Researcher: The target is 4-carboxymuconolactone decarboxylase from Actinomycetota, with this sequence: MGKFDDLPETRRRGLEKMEQVYGFDMTDGSGDFFRYTADHLFAEIWERPGLTDRDRRLLLIGMLAGQGAADVLGIQVPAAHAAGELDDEALREIVVFLSHYAGWPQGARLNSIVEETIAKARRHRGDAG

The starting binder is a nanobody: EVQLVESGGGVVQPGRSLRLSCAASGFSIFSYKMHWVRQAPGKGLEWIGYIMIFDSTNYNPSLKSLVTISRDDSTNTLYLQMNSLRAEDTAIYYCAKTDPMNKHPREPEYFDYWGKGTLVTVSS

This is the structural model for those sequences.
């Protein structure tokens, strides 16, 4: 049944972790960049003890906000929210905090992403109602 | 403002290949599932496939061997390569954008934003 059962164990673990972290379905890929991403970053680095997935997520959000990487924040913020790592309140606190360190232009971009994430999650609950 | 503009359509002979483009503006295609959908004359919508982050692709099984979806994040452009075209490939081809967490990724009636389409006519 598992969609990755025909793949080497390390690749399967990496792809499963990627799906967990990003919150959406993955397909296998090719090339060295994909290999290091799946087989090492997600299969090994994300699995190291000492930090939780939530800890790593917070580090990434902070780094990405400081870099102004709104595109990647648009992936990481919804993923964290859907995974239950960061609820509405936590996301709004992150906006406040990071605006003071990364600056208000970057904070505004992060705020837009956070508020859209919350609104979309609310609409999905409303779709069920 | 979100805009999707398809191009590259036209009349092409059977057996030939054609590459369609979809220029996106107002958002970055990096963060979304980007789809191709087609509609043949008098027919319903047929989902072709999508591409997303890490060039992860998913294709309609009936079209998988005939098409390739790619993207160029630096130009914010989505592509559809079609090979060995046949008359039944005559259709209006649309690109569309969905949230990567969309629960209905193969169901075009759930897609948020669409281009105007580009007509491909396969005619001898």

Modeller: All structures and binding outcomes here are computed predictions, not laboratory measurements.

Researcher: Numbering each chain sequentially, the first step changes binder Ser31 to Met in CDR1. The serine hydrogen-bonds to the backbone of target Asp71. Can this substitution be regarded as beneficial?

Modeller: No, it is predicted to be detrimental, so the starting sequence remains the working design. The variant has no reliable placement on the target. Losing the hydrogen bond with nothing to compensate is a plausible cause.

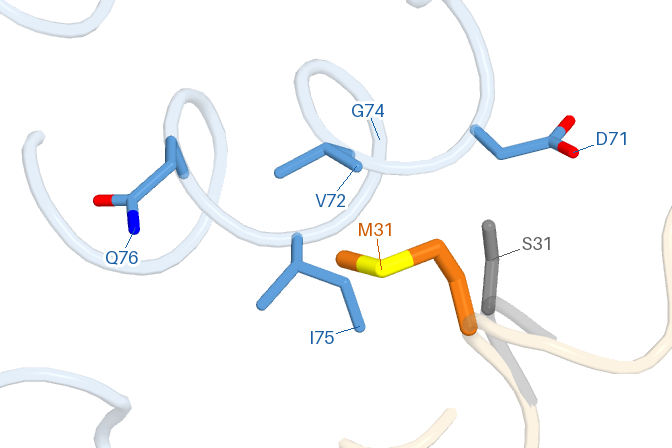
Binder Ser31 to Met is overlaid on the earlier pose, with the old side chain gray, the new one orange, and target residues including Asp71 and Ile75 blue. Here and below, any dashes link polar atoms that lie close in one sampled model; only those that persist from model to model count as bonds in the text.

Researcher: Where does Ser31 to Asp, replacing the same hydrogen-bonding serine, stand relative to the working design?

Modeller: Far behind it in predicted binding, and Ser31 stays. How this variant would sit is uncertain, but aspartate removes the hydroxyl and brings a negative charge near target Asp71, so repulsion probably adds to the loss.

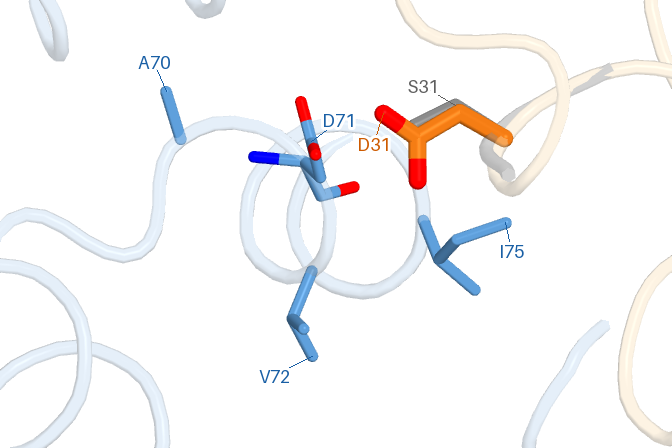
Binder Ser31 to Asp is overlaid on the earlier pose beside target Ala70, Asp71, Val72 and Ile75.

Researcher: In CDR2, binder Phe54 rests against target Met18, Tyr22, Phe33, Phe34 and Thr37. If I introduce Phe54 to Tyr, along with Ser31 to Thr at the Asp71 contact, does binding go down?

Modeller: Yes, predicted binding drops sharply, and neither substitution is kept. No dependable pose emerges. Tyrosine may push a hydroxyl into a largely nonpolar pocket, or threonine's methyl may crowd the target backbone, but their effects cannot be separated.

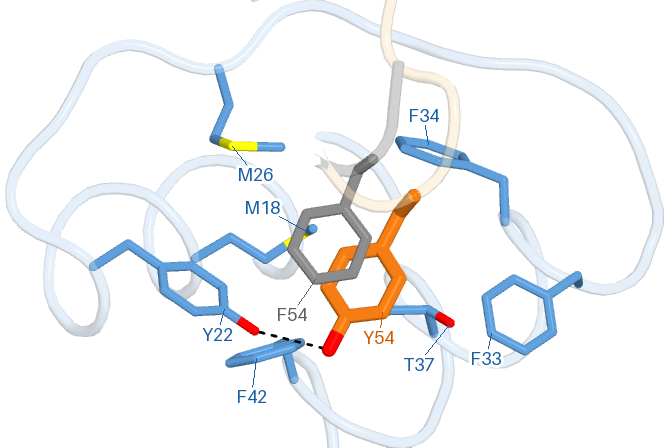
Binder Phe54 to Tyr is shown among target Met18, Tyr22, Phe33, Phe34 and Thr37.

Researcher: Binder Phe30 lies against target Asp71 and Val72, while binder Tyr32 grazes target Glu116 and Lys120. Does Phe30 to Val with Tyr32 to Asp retain, exceed or fall short of the working design's binding?

Modeller: It falls short in the prediction, so both aromatic residues stay. The variant's contacts cannot be assigned with confidence. Removing two rings from CDR1 may cost both packing and support for the loop.

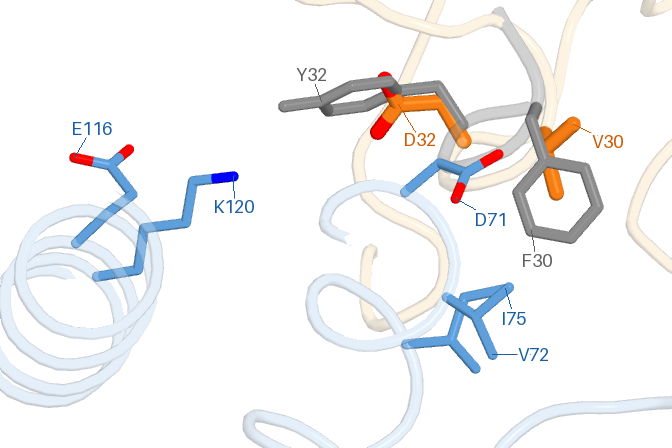
Binder Phe30 to Val and Tyr32 to Asp appear with target Asp71, Val72, Ile75, Glu116 and Lys120.

Researcher: Can binder Phe30 to Asp alone, replacing the ring beside target Asp71 and Val72, be considered helpful?

Modeller: No, it is predicted to be very harmful and is discarded. There is no trustworthy pose to inspect, but a carboxylate likely makes a poor neighbour for an acidic residue and a hydrophobic one.

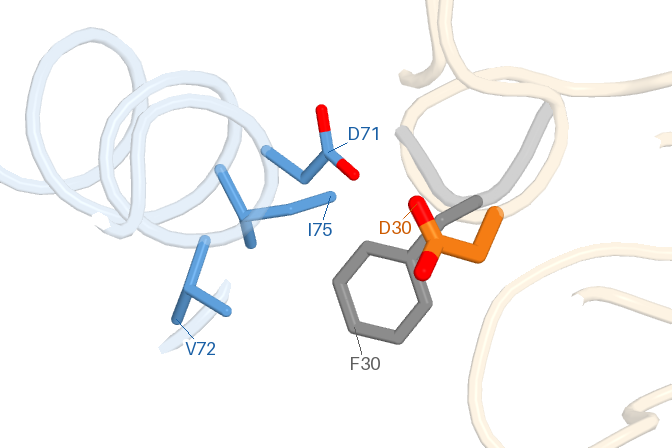
Binder Phe30 to Asp is overlaid on the earlier pose near target Asp71, Val72 and Ile75.

Researcher: In CDR3, binder Pro100 contacts target Phe24. Where does Pro100 to Leu stand?

Modeller: Ahead in predicted binding, and it becomes the working design. Leucine keeps Phe24 and also reaches target Ile75, while binder Met52 gains contact with target Met26. The longer nonpolar side chain probably helps by bridging the loop carrying Phe24 and the helix carrying Ile75.

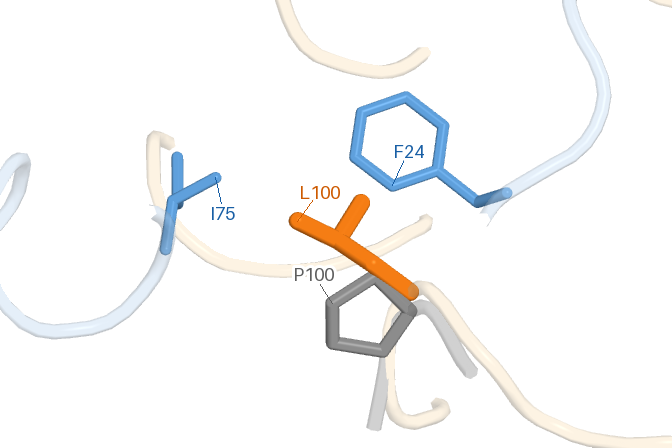
Binder Pro100 to Leu is shown with target Phe24 and Ile75.

Researcher: Next door, binder Met101 lies across target Gly23, Pro78, Ala79 and Ala82. So if I introduce Met101 to Asn, does binding go down?

Modeller: Yes, it is expected to drop, and the methionine stays. Asparagine loses those contacts and only brushes target Phe24. It seems too short and polar for a patch whose side chains offer no hydrogen-bond partners.

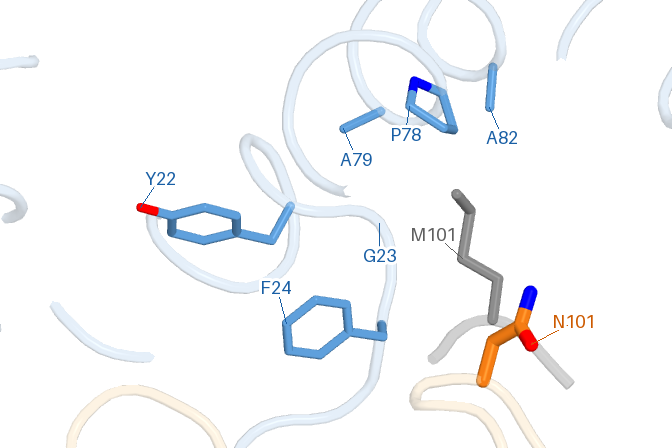
Binder Met101 to Asn appears with target Gly23, Phe24, Pro78, Ala79 and Ala82.

Researcher: Binder Ser56 in CDR2 hydrogen-bonds to both the backbone and side chain of target Thr27. Does Ser56 to Leu retain, exceed or fall short of the current binding?

Modeller: It exceeds it in the prediction, so Leu56 joins Leu100 in the working design. Leucine gives up the hydrogen bonds and settles against target Met26 and Phe34. Covering these hydrophobic groups may be worth more than polar bonds that water can also supply.

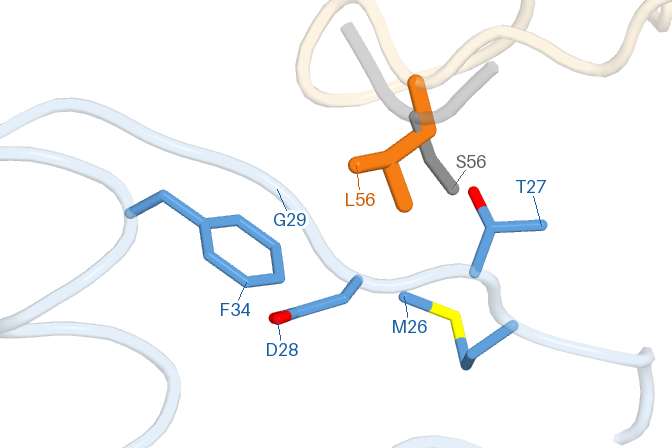
Binder Ser56 to Leu is shown beside target Met26, Thr27 and Phe34.

Researcher: Can binder Phe54 to Thr be regarded as beneficial, in the pocket lined by target Met18, Tyr22, Phe33, Phe34 and Thr37?

Modeller: No, it is strongly detrimental to predicted binding, and Phe54 stays. The variant finds no convincing pose. A small, polar threonine would probably leave empty much of the space that the ring fills among these helical residues.

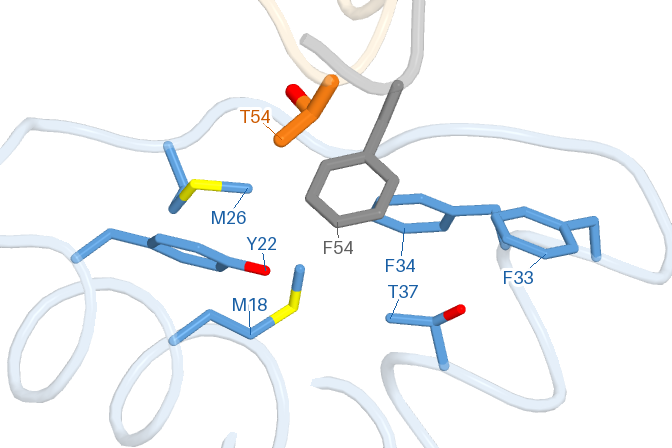
Binder Phe54 to Thr is overlaid on the earlier pose among target Met18, Tyr22, Phe33, Phe34 and Thr37.

Researcher: Where does binder Ser31 to Arg stand, given the serine's bond to the backbone of target Asp71?

Modeller: About level with the working design in the prediction, so it is not adopted. Arginine lies along target Asp71 and Gly74 and forms a salt bridge with target Glu116. That may repay the lost hydrogen bond in a way methionine and aspartate cannot, although those substitutions belong to an earlier design.

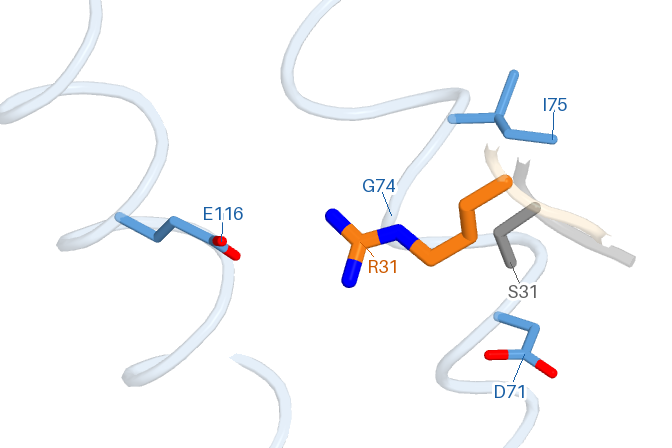
Binder Ser31 to Arg appears with target Asp71, Gly74, Ile75 and Glu116.

Researcher: Binder Asn58 in CDR2 leans on target Thr27. If I introduce Asn58 to Pro, does binding go down?

Modeller: No, predicted binding holds roughly steady, and the working design is unchanged. Proline only skims Thr27, and the backbone hydrogen bond from binder Thr57 to that residue disappears. This edge of the interface seems to contribute little.

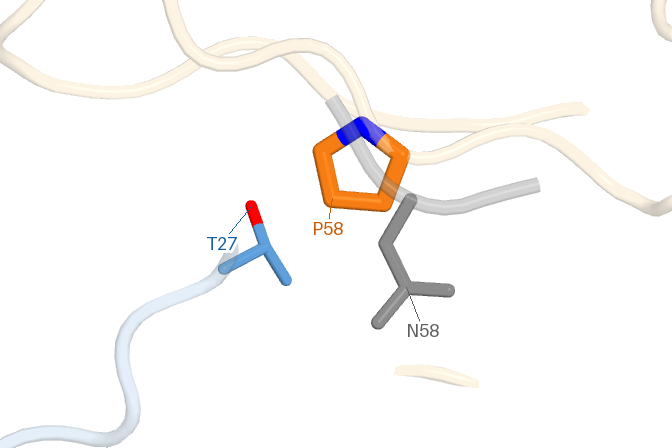
Binder Asn58 to Pro is shown next to target Thr27.

Researcher: Binder Phe30 now touches target Asp71, Val72 and Ile75, and binder Ile53 in CDR2 touches target Phe24. Does Phe30 to Val with Ile53 to Trp match, exceed or fall short of the working design?

Modeller: It falls short in computed binding, and neither is carried forward. Trp53 spreads over target Tyr22, Phe24, Val72 and Ile75, while Val30 keeps only a faint contact with Ile75. The lost phenyl ring may outweigh the new packing, or tryptophan may itself fit poorly.

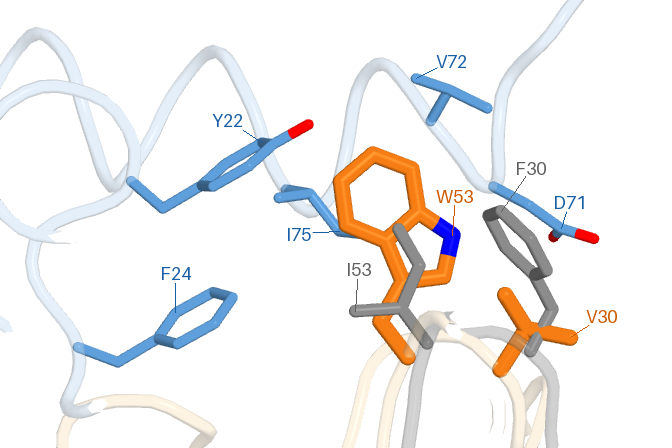
Binder Ile53 to Trp and Phe30 to Val appear with target Tyr22, Phe24, Asp71, Val72 and Ile75.

Researcher: Can binder Phe30 to Tyr be counted as beneficial on that same target surface of Asp71, Val72 and Ile75?

Modeller: No, it is predicted to be inconsequential, so Phe30 stays. Tyrosine keeps the same partners, though binder Leu56 loses touch with target Met26. Taken with the valine and aspartate variants, this suggests that the ring matters and an added hydroxyl is tolerated.

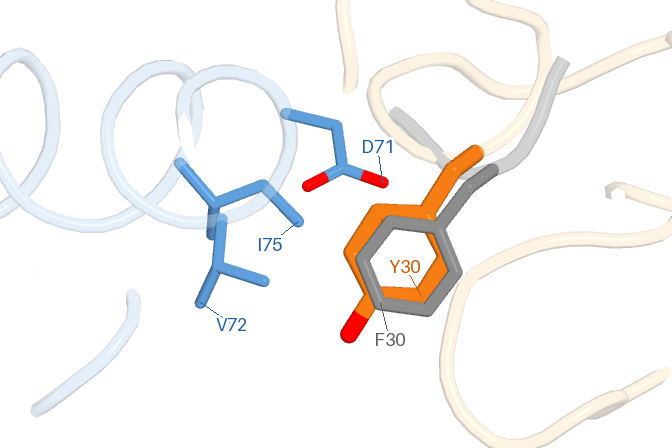
Binder Phe30 to Tyr is shown against target Asp71, Val72 and Ile75.

Researcher: Where does binder Asn58 to Glu stand, replacing the side chain that rests on target Thr27?

Modeller: Roughly level in modelled binding, and Asn58 remains. Glutamate makes no lasting contact with the target, which again suggests that this side chain's contact is dispensable.

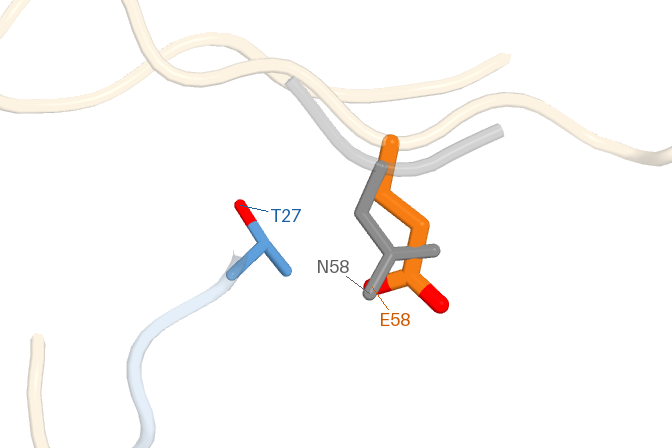
Binder Asn58 to Glu is shown near target Thr27.

Researcher: In CDR3, binder Met101 covers target Gly23, Pro78, Ala79 and Ala82, whereas binder Arg106 has no stable target contact. If I introduce Met101 to Trp and Arg106 to Lys, does binding go down?

Modeller: No, it is predicted to go up, and both enter the working design. Trp101 hydrogen-bonds to the backbone of target Tyr22 and presses against Gly23, Phe24, Ile75, Pro78 and Ala79. Lys106 has no steady partner on the target. Binder Leu56 loses target Met26, and binder Asp99 loses its salt bridge to target Lys120. The broad indole ring with its NH donor could explain the gain, but neither substitution is assessed alone.

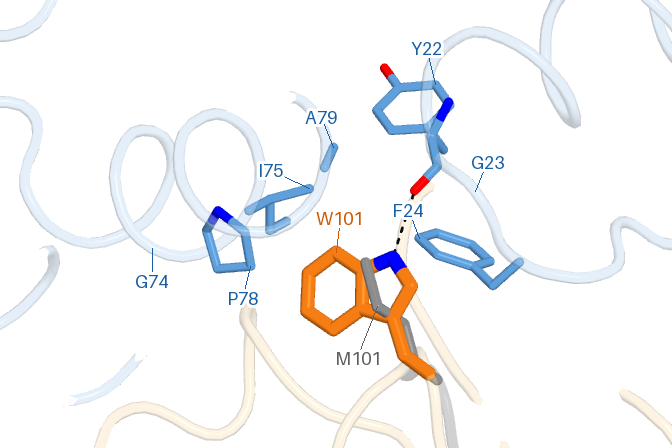
Binder Met101 to Trp appears among target Tyr22, Gly23, Phe24, Ile75, Pro78 and Ala79.

Researcher: Binder Leu56 now contacts only target Phe34. Does Leu56 to Ile retain, exceed or fall short of the current binding?

Modeller: It is predicted to fall short, so leucine stays. Isoleucine touches target Met26 and Phe34, and binder Asp99 regains its salt bridge, while binder Asn58 loses target Thr27. These contacts do not explain the decline. Branching closer to the backbone may suit the loop less well.

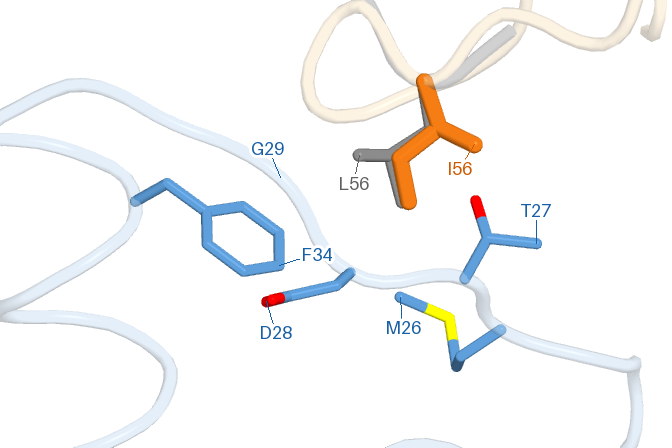
Binder Leu56 to Ile is shown beside target Met26, Thr27 and Phe34.

Researcher: Can binder Ser31 to Pro be regarded as beneficial, where the serine still bonds to the backbone of target Asp71?

Modeller: No, it is detrimental in the prediction, and serine is kept. Proline meets target Ile75, and the binder recovers the contacts from Leu56 to target Met26 and from Asp99 to target Lys120. These apparently fail to make up for a residue that cannot donate a hydrogen bond and restricts the loop's shape.

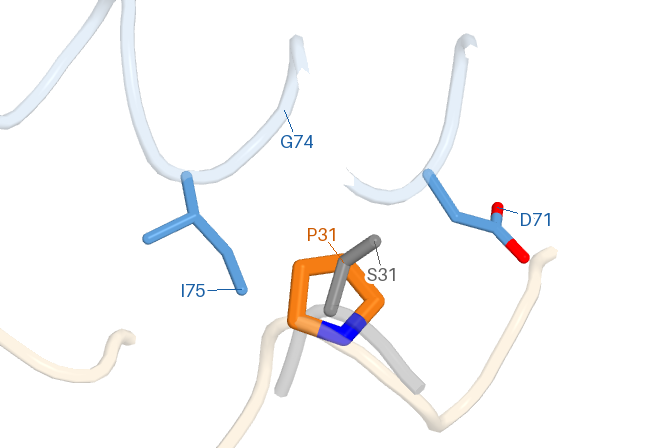
Binder Ser31 to Pro appears with target Asp71, Gly74 and Ile75.

Researcher: Binder Thr57 in CDR2 hydrogen-bonds through its backbone to target Thr27. Where does Thr57 to Val stand?

Modeller: About level in predicted binding, so Thr57 stays. Valine makes the same backbone bond, which presumably has no need of the threonine hydroxyl.

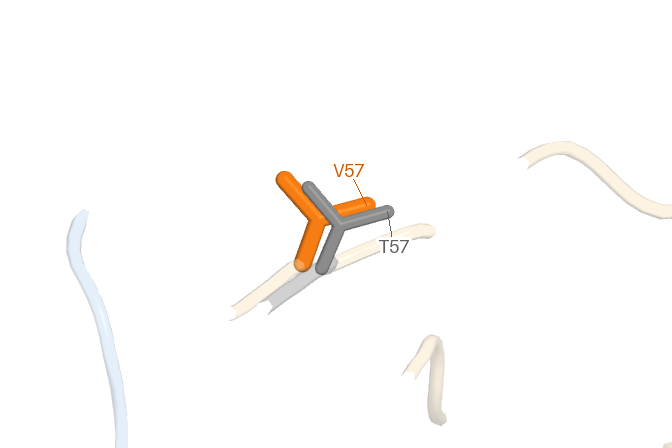
Binder Thr57 to Val is shown with no target residue close enough to be drawn.

Researcher: Which design is best overall?

Modeller: The one carrying Ser56 to Leu, Pro100 to Leu, Met101 to Trp and Arg106 to Lys. It is predicted to bind far better than the start, with moderate confidence in its modelled interface.

Its sequence is: EVQLVESGGGVVQPGRSLRLSCAASGFSIFSYKMHWVRQAPGKGLEWIGYIMIFDLTNYNPSLKSLVTISRDDSTNTLYLQMNSLRAEDTAIYYCAKTDLWNKHPKEPEYFDYWGKGTLVTVSS

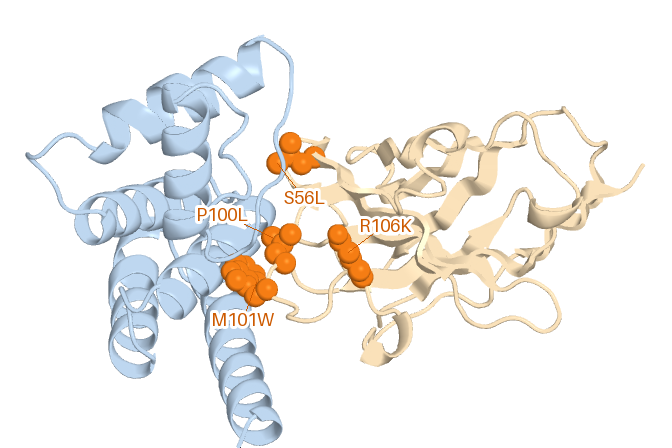
The whole final complex shows the target in pale blue and the binder in pale orange, with side chains that differ from the start as orange spheres.

Researcher: What does this target want from a binder?

Modeller: The predictions favor hydrophobic coverage of target Phe24, Ile75 and the pocket around Phe34. In the binder's CDR2, that means Phe54 in the pocket, Met52 and Ile53 against Phe24, and leucine at 56 in preference to serine or isoleucine. In CDR3, they favor leucine at 100 and a large, mostly nonpolar residue at 101, with tryptophan doing best in a design that also carries Lys106.

In CDR1, they favor an aromatic ring at 30 and serine at 31, which joins binder Ser28 in hydrogen-bonding to target Asp71. Arginine at 31 does about as well, and binder positions 57 and 58 tolerate the substitutions tried.

They disfavor acidic residues at binder positions 30 and 31, methionine or proline at 31, and small polar side chains in place of the large hydrophobic ones at 54 and 101.